Client: The target is the sulfur reduction protein DsrE from Marinobacter.

Target sequence: MDRRYLFVIDRAPYGDWSGRETLDMALSAAAFDQPVALLFTEAGVNWLREQQHPTAIEQKTVSRNLSAAALFGIEALYADQSSLDRFAMTQTDPSLDVTPITSIREVEDQFTDVVRL

Starting minibinder: SMTPAEKLRAILDRGYVLRDAIRRGASEEEKERILKQIISKIKRTIQEEPGLAAENNGLFRAFARVVRSDDPLKMINEFIRAVRAVLAAQ

Predicted starting complex, target first:
């Protein structure tokens, strides 16, 4: 069975750096030509907010990390819809190709490996 | 067919091209084209040279720092240095 990796980012980008370490691992798997996707849940959906103040240091860092994911060939960005609703996110950054989902389990079942840090 | 050293040299050559593009303030479109070339060469070398997989994964991560950094000139210089170190060990 070929490995397919889902990396889960469940913490906000501004108060905890664990999401960056998760992204680094996703990039490493992509380097070995593994199918890799990201799933944003809970406070992690805040990674996907449209940038409103482009000069803020935290906003630049988030944008650069997500640009790296796309450029290095990560296949999909999934966002938990209930988490988007809870954080009052009526839309995500339009420059990102985000796929909202309603069942985390159904998405996780499509992958051989689900990674949470 | 290229040797491991020739593959690493090709990566290094593209690294210098990217550094020059950064220094002269090339368009984002030109820089992205060169970035994609380097990414592709590193990934192909990982696949084709299993004896260098760990070294090339390290190079892939170092190159990701170029894309993610507020100081891409510093990071491309570090990447170039890393490629040269791996090449020198060949």
């Amino acid at each position: 069975m070929d490995r397919r990796y889902l990396f889960v980012i469940d913490r906000a980008p501004y108060g905890d750096w664990s999401g960056r370490e998760t992204l680094d691992m996703a990039l490493s798997a992509a380097a070995f030509d593994q199918p890799v996707a990201l799933l944003f849940t809970e406070a992690g959906v805040n990674w996907l907010r449209e940038q409103q103040h482009p000069t803020a240091i935290e906003q630049k860092t988030v944008s650069r990390n997500l640009s790296a994911a796309a450029l290095f060939g990560i296949e999909a960005l999934y966002a938990d819809q209930s988490s988007l609703d809870r954080f009052a996110m009526t839309q995500t950054d339009p420059s990102l190709d985000v796929t909202p989902i309603t069942s985390i389990r159904e998405v996780e079942d499509q992958f051989t490996d689900v990674v949470r840090l | 067919s290229m040797t491991p050293a020739e593959k690493l040299r090709a990566i290094l050559d593209r690294g210098y091209v990217l550094r020059d593009a950064i220094r002269r303030g090339a368009s984002e479109e030109e820089k992205e084209r060169i970035l994609k070339q380097i990414i592709s060469k590193i990934k192909r070398t990982i696949q084709e040279e299993p004896g260098l997989a760990a070294e090339n994964n390290g190079l892939f991560r170092a190159f990701a720092r170029v894309v993610r950094s507020d100081d891409p000139l510093k990071m491309i210089n570090e990447f170039i240095r890393a490629v040269r170190a791996v090449l020198a060990a060949q």

Consultant: Every structure and binding outcome discussed here is a computed prediction, not a measurement.

Client: The first mutant is R65E, in helix 3 of the binder, where Arg65 has no consistent contact with the target. How does it fare?

Consultant: It is predicted to boost binding, so it becomes the baseline. Glu65 forms a salt bridge with target Arg20, and binder Arg68 now lies against target Leu27, though also near the like-charged Arg20. The negative charge probably suits this spot because it complements Arg20.

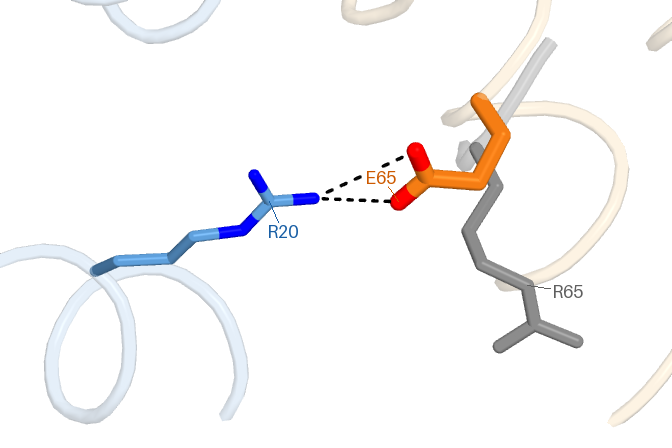
R65E beside target Arg20, with the old side chain in gray, the new one in orange and target residues in blue. Here and below, any dashes link polar atoms that lie close in one sampled model; the text counts only contacts that most of the models share.

Client: What about R68L? Binder Arg68, in helix 3, forms a salt bridge with target Asp24, hydrogen-bonds to Asn65, and touches the target's Arg20, Leu27 and Ala68.

Consultant: Predicted affinity decreases, so Arg68 stays. The mutant has no reliable modelled placement, but leucine can supply neither the salt bridge nor the hydrogen bond, which may explain the loss.

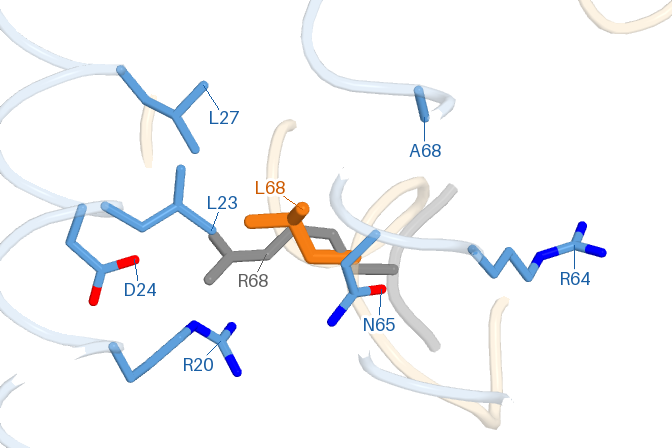
R68L among target residues including Arg20, Asp24, Leu27 and Asn65.

Client: In helix 2, binder Ile39 rests on target Leu71 and Phe72. What does I39K do?

Consultant: It is far inferior by the score. How this mutant would sit is uncertain, but putting a charge against two nonpolar side chains is likely to be costly.

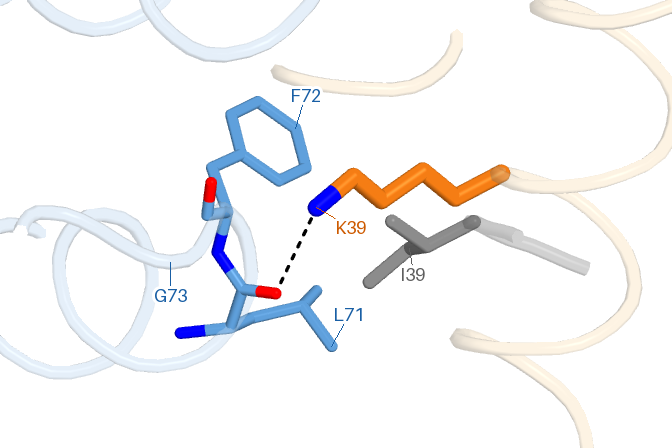
I39K near target Leu71, Phe72 and Gly73.

Client: Binder Phe60, in helix 3, touches target Ala31 and Phe72. How does F60W compare?

Consultant: Predicted affinity is about the same, and the baseline keeps Phe60. Tryptophan retains both contacts, reaches target Leu27 and hydrogen-bonds to its backbone. Meanwhile, binder Lys43 loses its hydrogen bond to the backbone of target Phe72, and binder Asn57 leaves target Phe32. The gains and losses may cancel.

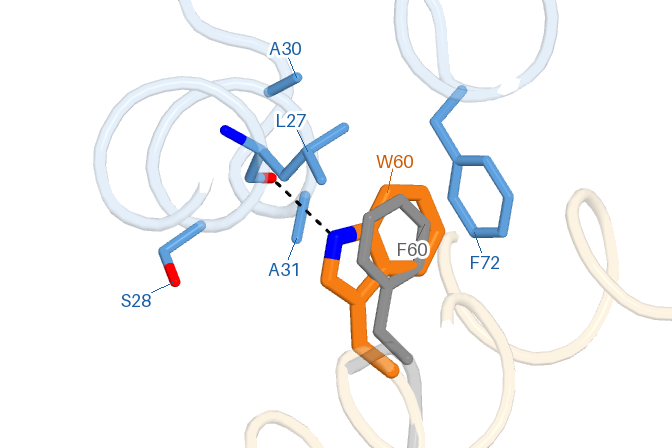
F60W with target Leu27, Ala31 and Phe72.

Client: And F60H, replacing the same ring against target Ala31 and Phe72?

Consultant: That swap is predicted to diminish binding. Its contacts can't be assigned with confidence, but the smaller, more polar histidine presumably covers this nonpolar patch less well than phenylalanine or tryptophan.

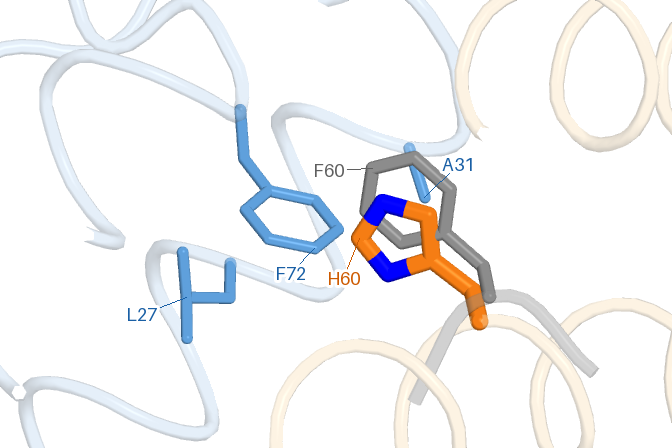
F60H beside target Leu27, Ala31 and Phe72.

Client: Back at binder Ile39, which touches target Leu71 and Phe72, what happens with I39L?

Consultant: The mutant is inferior by the score, so Ile39 remains. Leucine keeps the Phe72 contact but misses Leu71. Along helix 2, binder Lys43 and Gln47 lose their hydrogen bonds to the target, and binder Ile46 parts from target Ala31. Since leucine is also nonpolar, isoleucine's branching pattern seems to matter, perhaps for seating the helix.

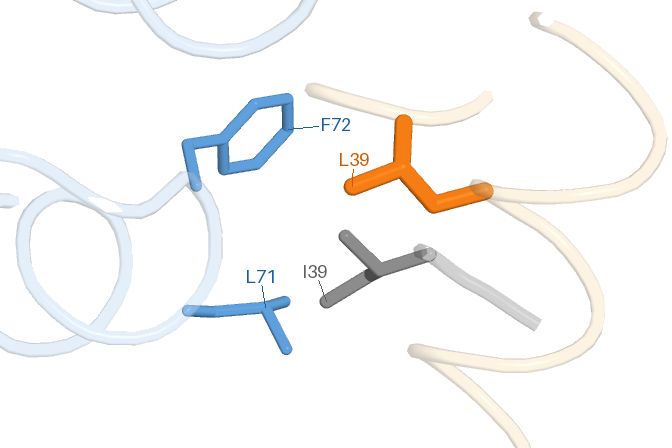
I39L next to target Leu71 and Phe72.

Client: R68Y replaces the binder arginine that bonds with target Asp24 and Asn65. What is the result?

Consultant: Predicted affinity decreases sharply, and no dependable arrangement of the complex emerges. Tyrosine, like leucine, lacks a positive charge to pair with Asp24, and its rigid ring may also fit poorly where arginine can bend.

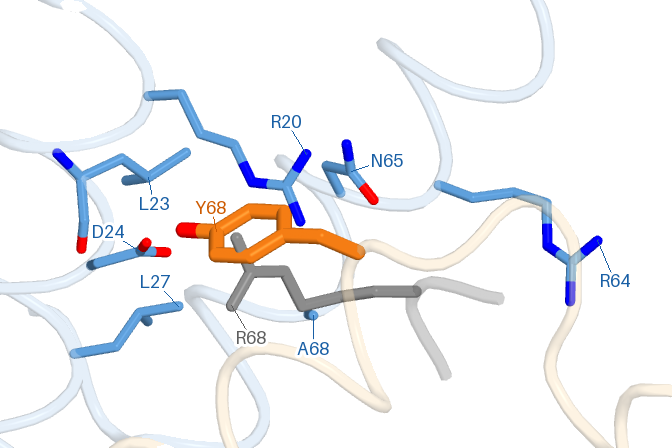
R68Y among target residues including Arg20, Asp24, Asn65 and Ala68.

Client: Binder Phe63, in helix 3, leans on target Phe72. How does F63K do?

Consultant: By the score, it is far inferior to the baseline. The modelled placement is unreliable, so I can only infer that a charged side chain is unwelcome in the nonpolar cluster around Phe72.

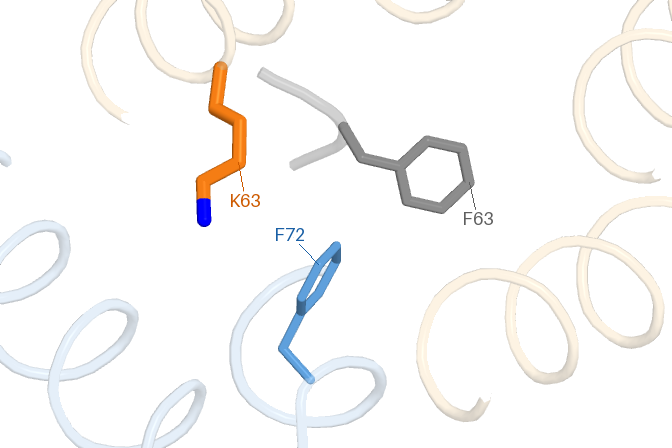
F63K near target Phe72, with the mutant laid onto the baseline's pose.

Client: In the baseline, Lys43 of binder helix 2 hydrogen-bonds to the backbone of target Phe72. What about K43A?

Consultant: This is predicted to diminish binding greatly, and it leaves the binder's position uncertain. Alanine has neither lysine's reach nor its charged tip. Both could matter here, since in the starting design Lys43 pairs with target Asp33.

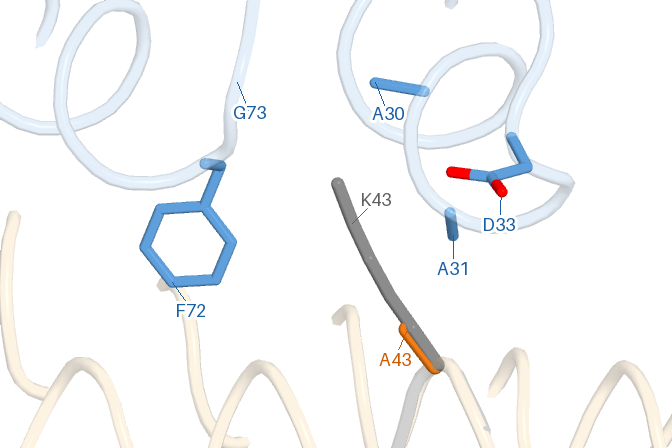
K43A overlaid on the baseline's pose, with target Ala31, Asp33 and Phe72.

Client: And K43Y, in place of that same lysine bonded to the target backbone?

Consultant: Predicted affinity decreases steeply here too, with no trustworthy contacts to inspect. Neither a small side chain nor a large aromatic one substitutes for lysine, which suggests that flexibility and positive charge count. Lys43 stays.

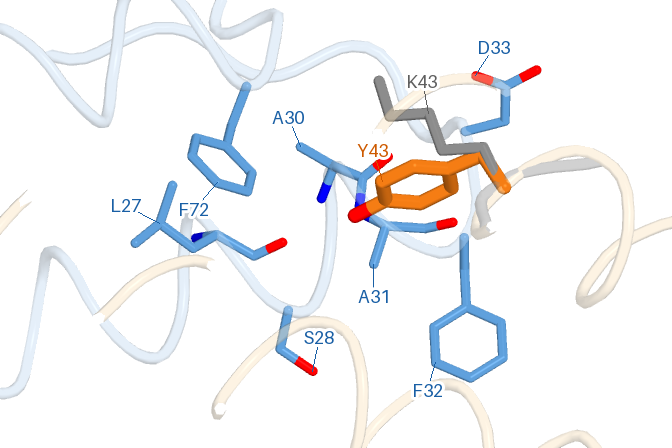
K43Y superimposed on the baseline's pose, with target residues including Ala31, Phe32, Asp33 and Phe72.

Client: Binder Ala53, in helix 3, only grazes target Phe32. What does A53D change?

Consultant: The score hardly moves, so the swap is not carried forward. Asp53 lies against Phe32, and binder Arg68 picks up a contact with target Leu23. A carboxylate probably gains little from touching a nonpolar ring.

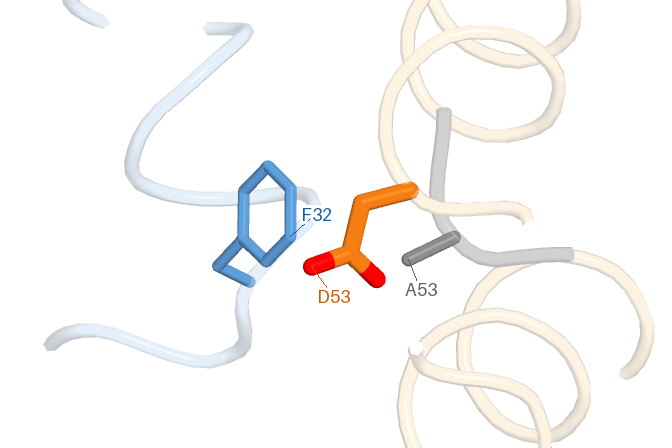
A53D beside target Phe32.

Client: Binder Arg61, also in helix 3, has no stable partner on the target. How does R61M fare?

Consultant: It is superior by the score and joins R65E in the baseline. Met61 settles against target Asp24, Leu27 and Ser28, while binder Leu35 gains a contact with target Leu71. Methionine's flexible, uncharged chain seems to cover surface that arginine leaves unused.

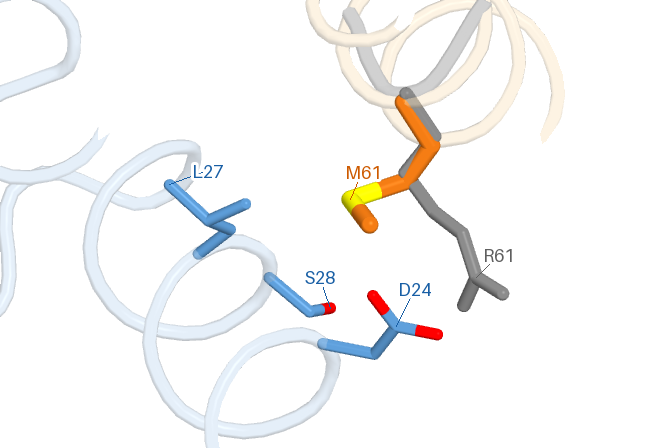
R61M with target Asp24, Leu27 and Ser28.

Client: What about V67M? Binder Val67, in helix 3, sits against target Ala68 and Phe72.

Consultant: Predicted affinity decreases by a wide margin, and Val67 is retained. The mutant can't be placed with confidence. A plausible reason is that the space fits compact valine but not the longer methionine.

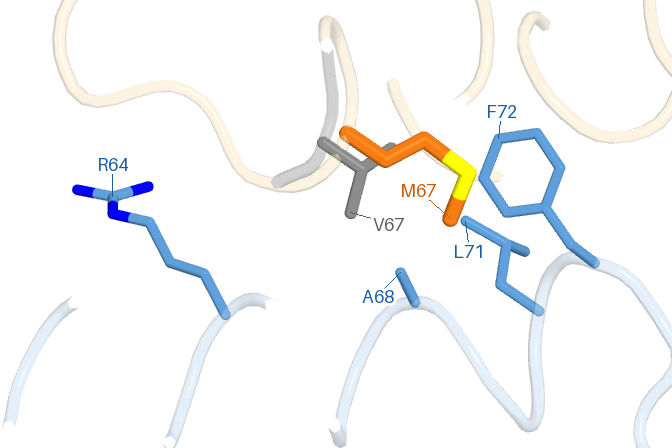
V67M laid onto the baseline's pose, with target Arg64, Ala68, Leu71 and Phe72.

Client: F63L changes the binder's Phe63, which still touches target Phe72. What is the outcome?

Consultant: It is predicted to boost binding greatly, so the baseline now carries R65E, R61M and F63L. Leu63 also touches Phe72, and binder Lys43 loses its hydrogen bond to that residue's backbone, so the contacts don't explain the gain. Taken with F63K, it suggests that the position needs a nonpolar side chain and that leucine fits more easily than a ring.

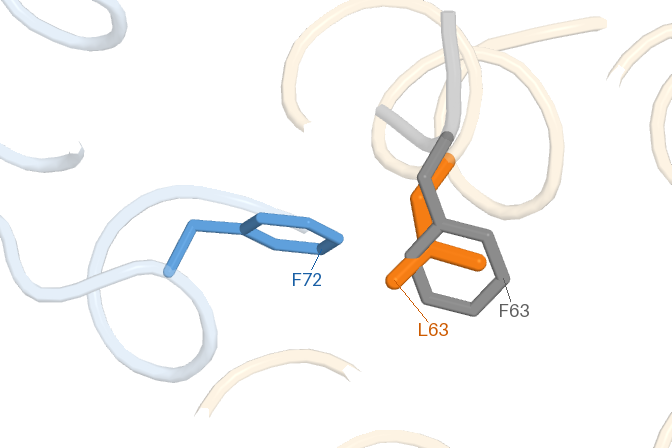
F63L next to target Phe72.

Client: In helix 2, binder Lys36 lies along target Leu71. How does K36R compare?

Consultant: Predicted binding is essentially unchanged, and Lys36 stays. Arginine touches the same leucine, so the two long, positive side chains probably do the same job.

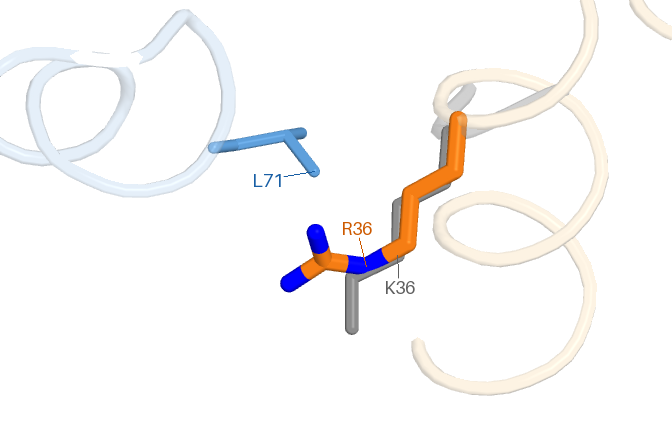
K36R beside target Leu71.

Client: Binder Ala64, in helix 3, contacts target Phe72. What does A64K do?

Consultant: This mutant is far inferior by the score and is set aside. Lys64 forms a salt bridge with target Asp24 and touches Leu27 and Phe72, and binder Phe60 also reaches Leu27. However, the new charge sits near target Arg20, binder Lys43 loses its salt bridge with target Asp33, and the backbone of binder Ser69 loses its hydrogen bond to target Arg64. Crowding and repulsion probably outweigh the added contacts.

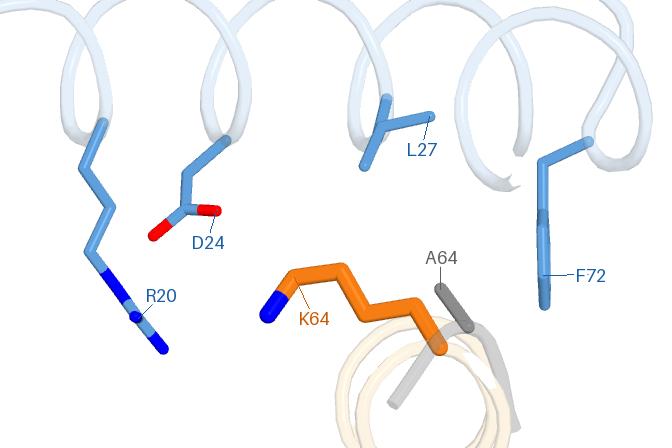
A64K among target Arg20, Asp24, Leu27 and Phe72.

Client: And F60Y, where binder Phe60 rests on target Ala31 and Phe72?

Consultant: It is about level with the baseline by the score, so Phe60 remains. Tyrosine keeps both contacts and hydrogen-bonds to the backbone of Phe72. Binder Lys43 gains packing against target Asp33, but binder Asp70 loses its salt bridge with target Arg64. As with tryptophan, an added hydrogen bond may be offset by a loss elsewhere.

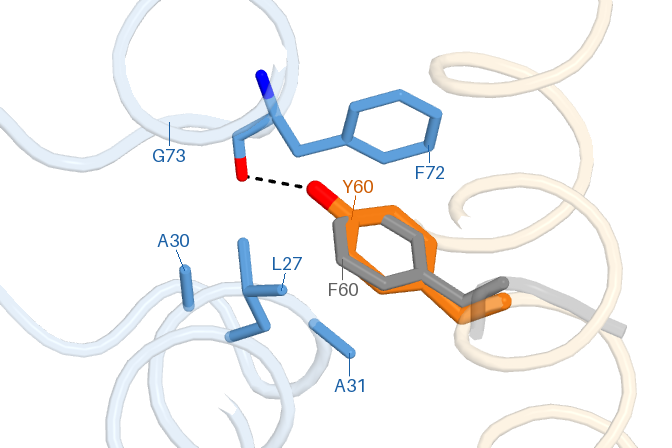
F60Y with target residues including Leu27, Ala31 and Phe72.

Client: Which design ranks highest overall?

Consultant: The one combining R61M, F63L and R65E. It is far superior to the start by the score, and its interface is predicted with confidence.

Final sequence: SMTPAEKLRAILDRGYVLRDAIRRGASEEEKERILKQIISKIKRTIQEEPGLAAENNGLFMALAEVVRSDDPLKMINEFIRAVRAVLAAQ

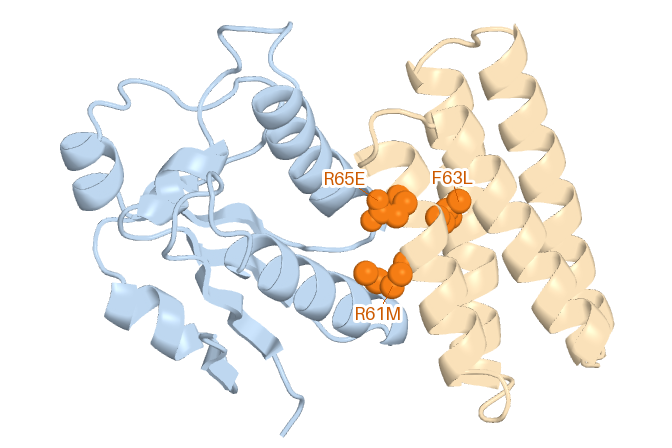
The whole final complex, with the target in pale blue, the binder in pale orange and the side chains changed by R61M, F63L and R65E as orange spheres.

Client: So what does this target want from a binder?

Consultant: The predictions favor a closely fitted nonpolar cluster around target Phe72, made of binder Ile39, Phe60, Leu63, Ala64 and Val67. Shape matters: isoleucine ranks above leucine at 39, and leucine well above phenylalanine at 63. Position 60 accepts phenylalanine, tyrosine or tryptophan about equally. Binder Met61 extends the packing to target Leu27, while binder Ile46 and Asn57 cover target Phe32.

Around that core, they favor complementary charges, pairing binder Glu65 with target Arg20, binder Arg68 with target Asp24, and binder Lys43 with target Asp33. Binder positions 36 and 53 each tolerate the one swap tried.

By these predictions, a binder should avoid lysine at 39, 63 or 64, histidine at 60, a longer side chain such as methionine at 67, and uncharged replacements for Lys43 or Arg68. An added contact seems to help most when it leaves the existing fit intact.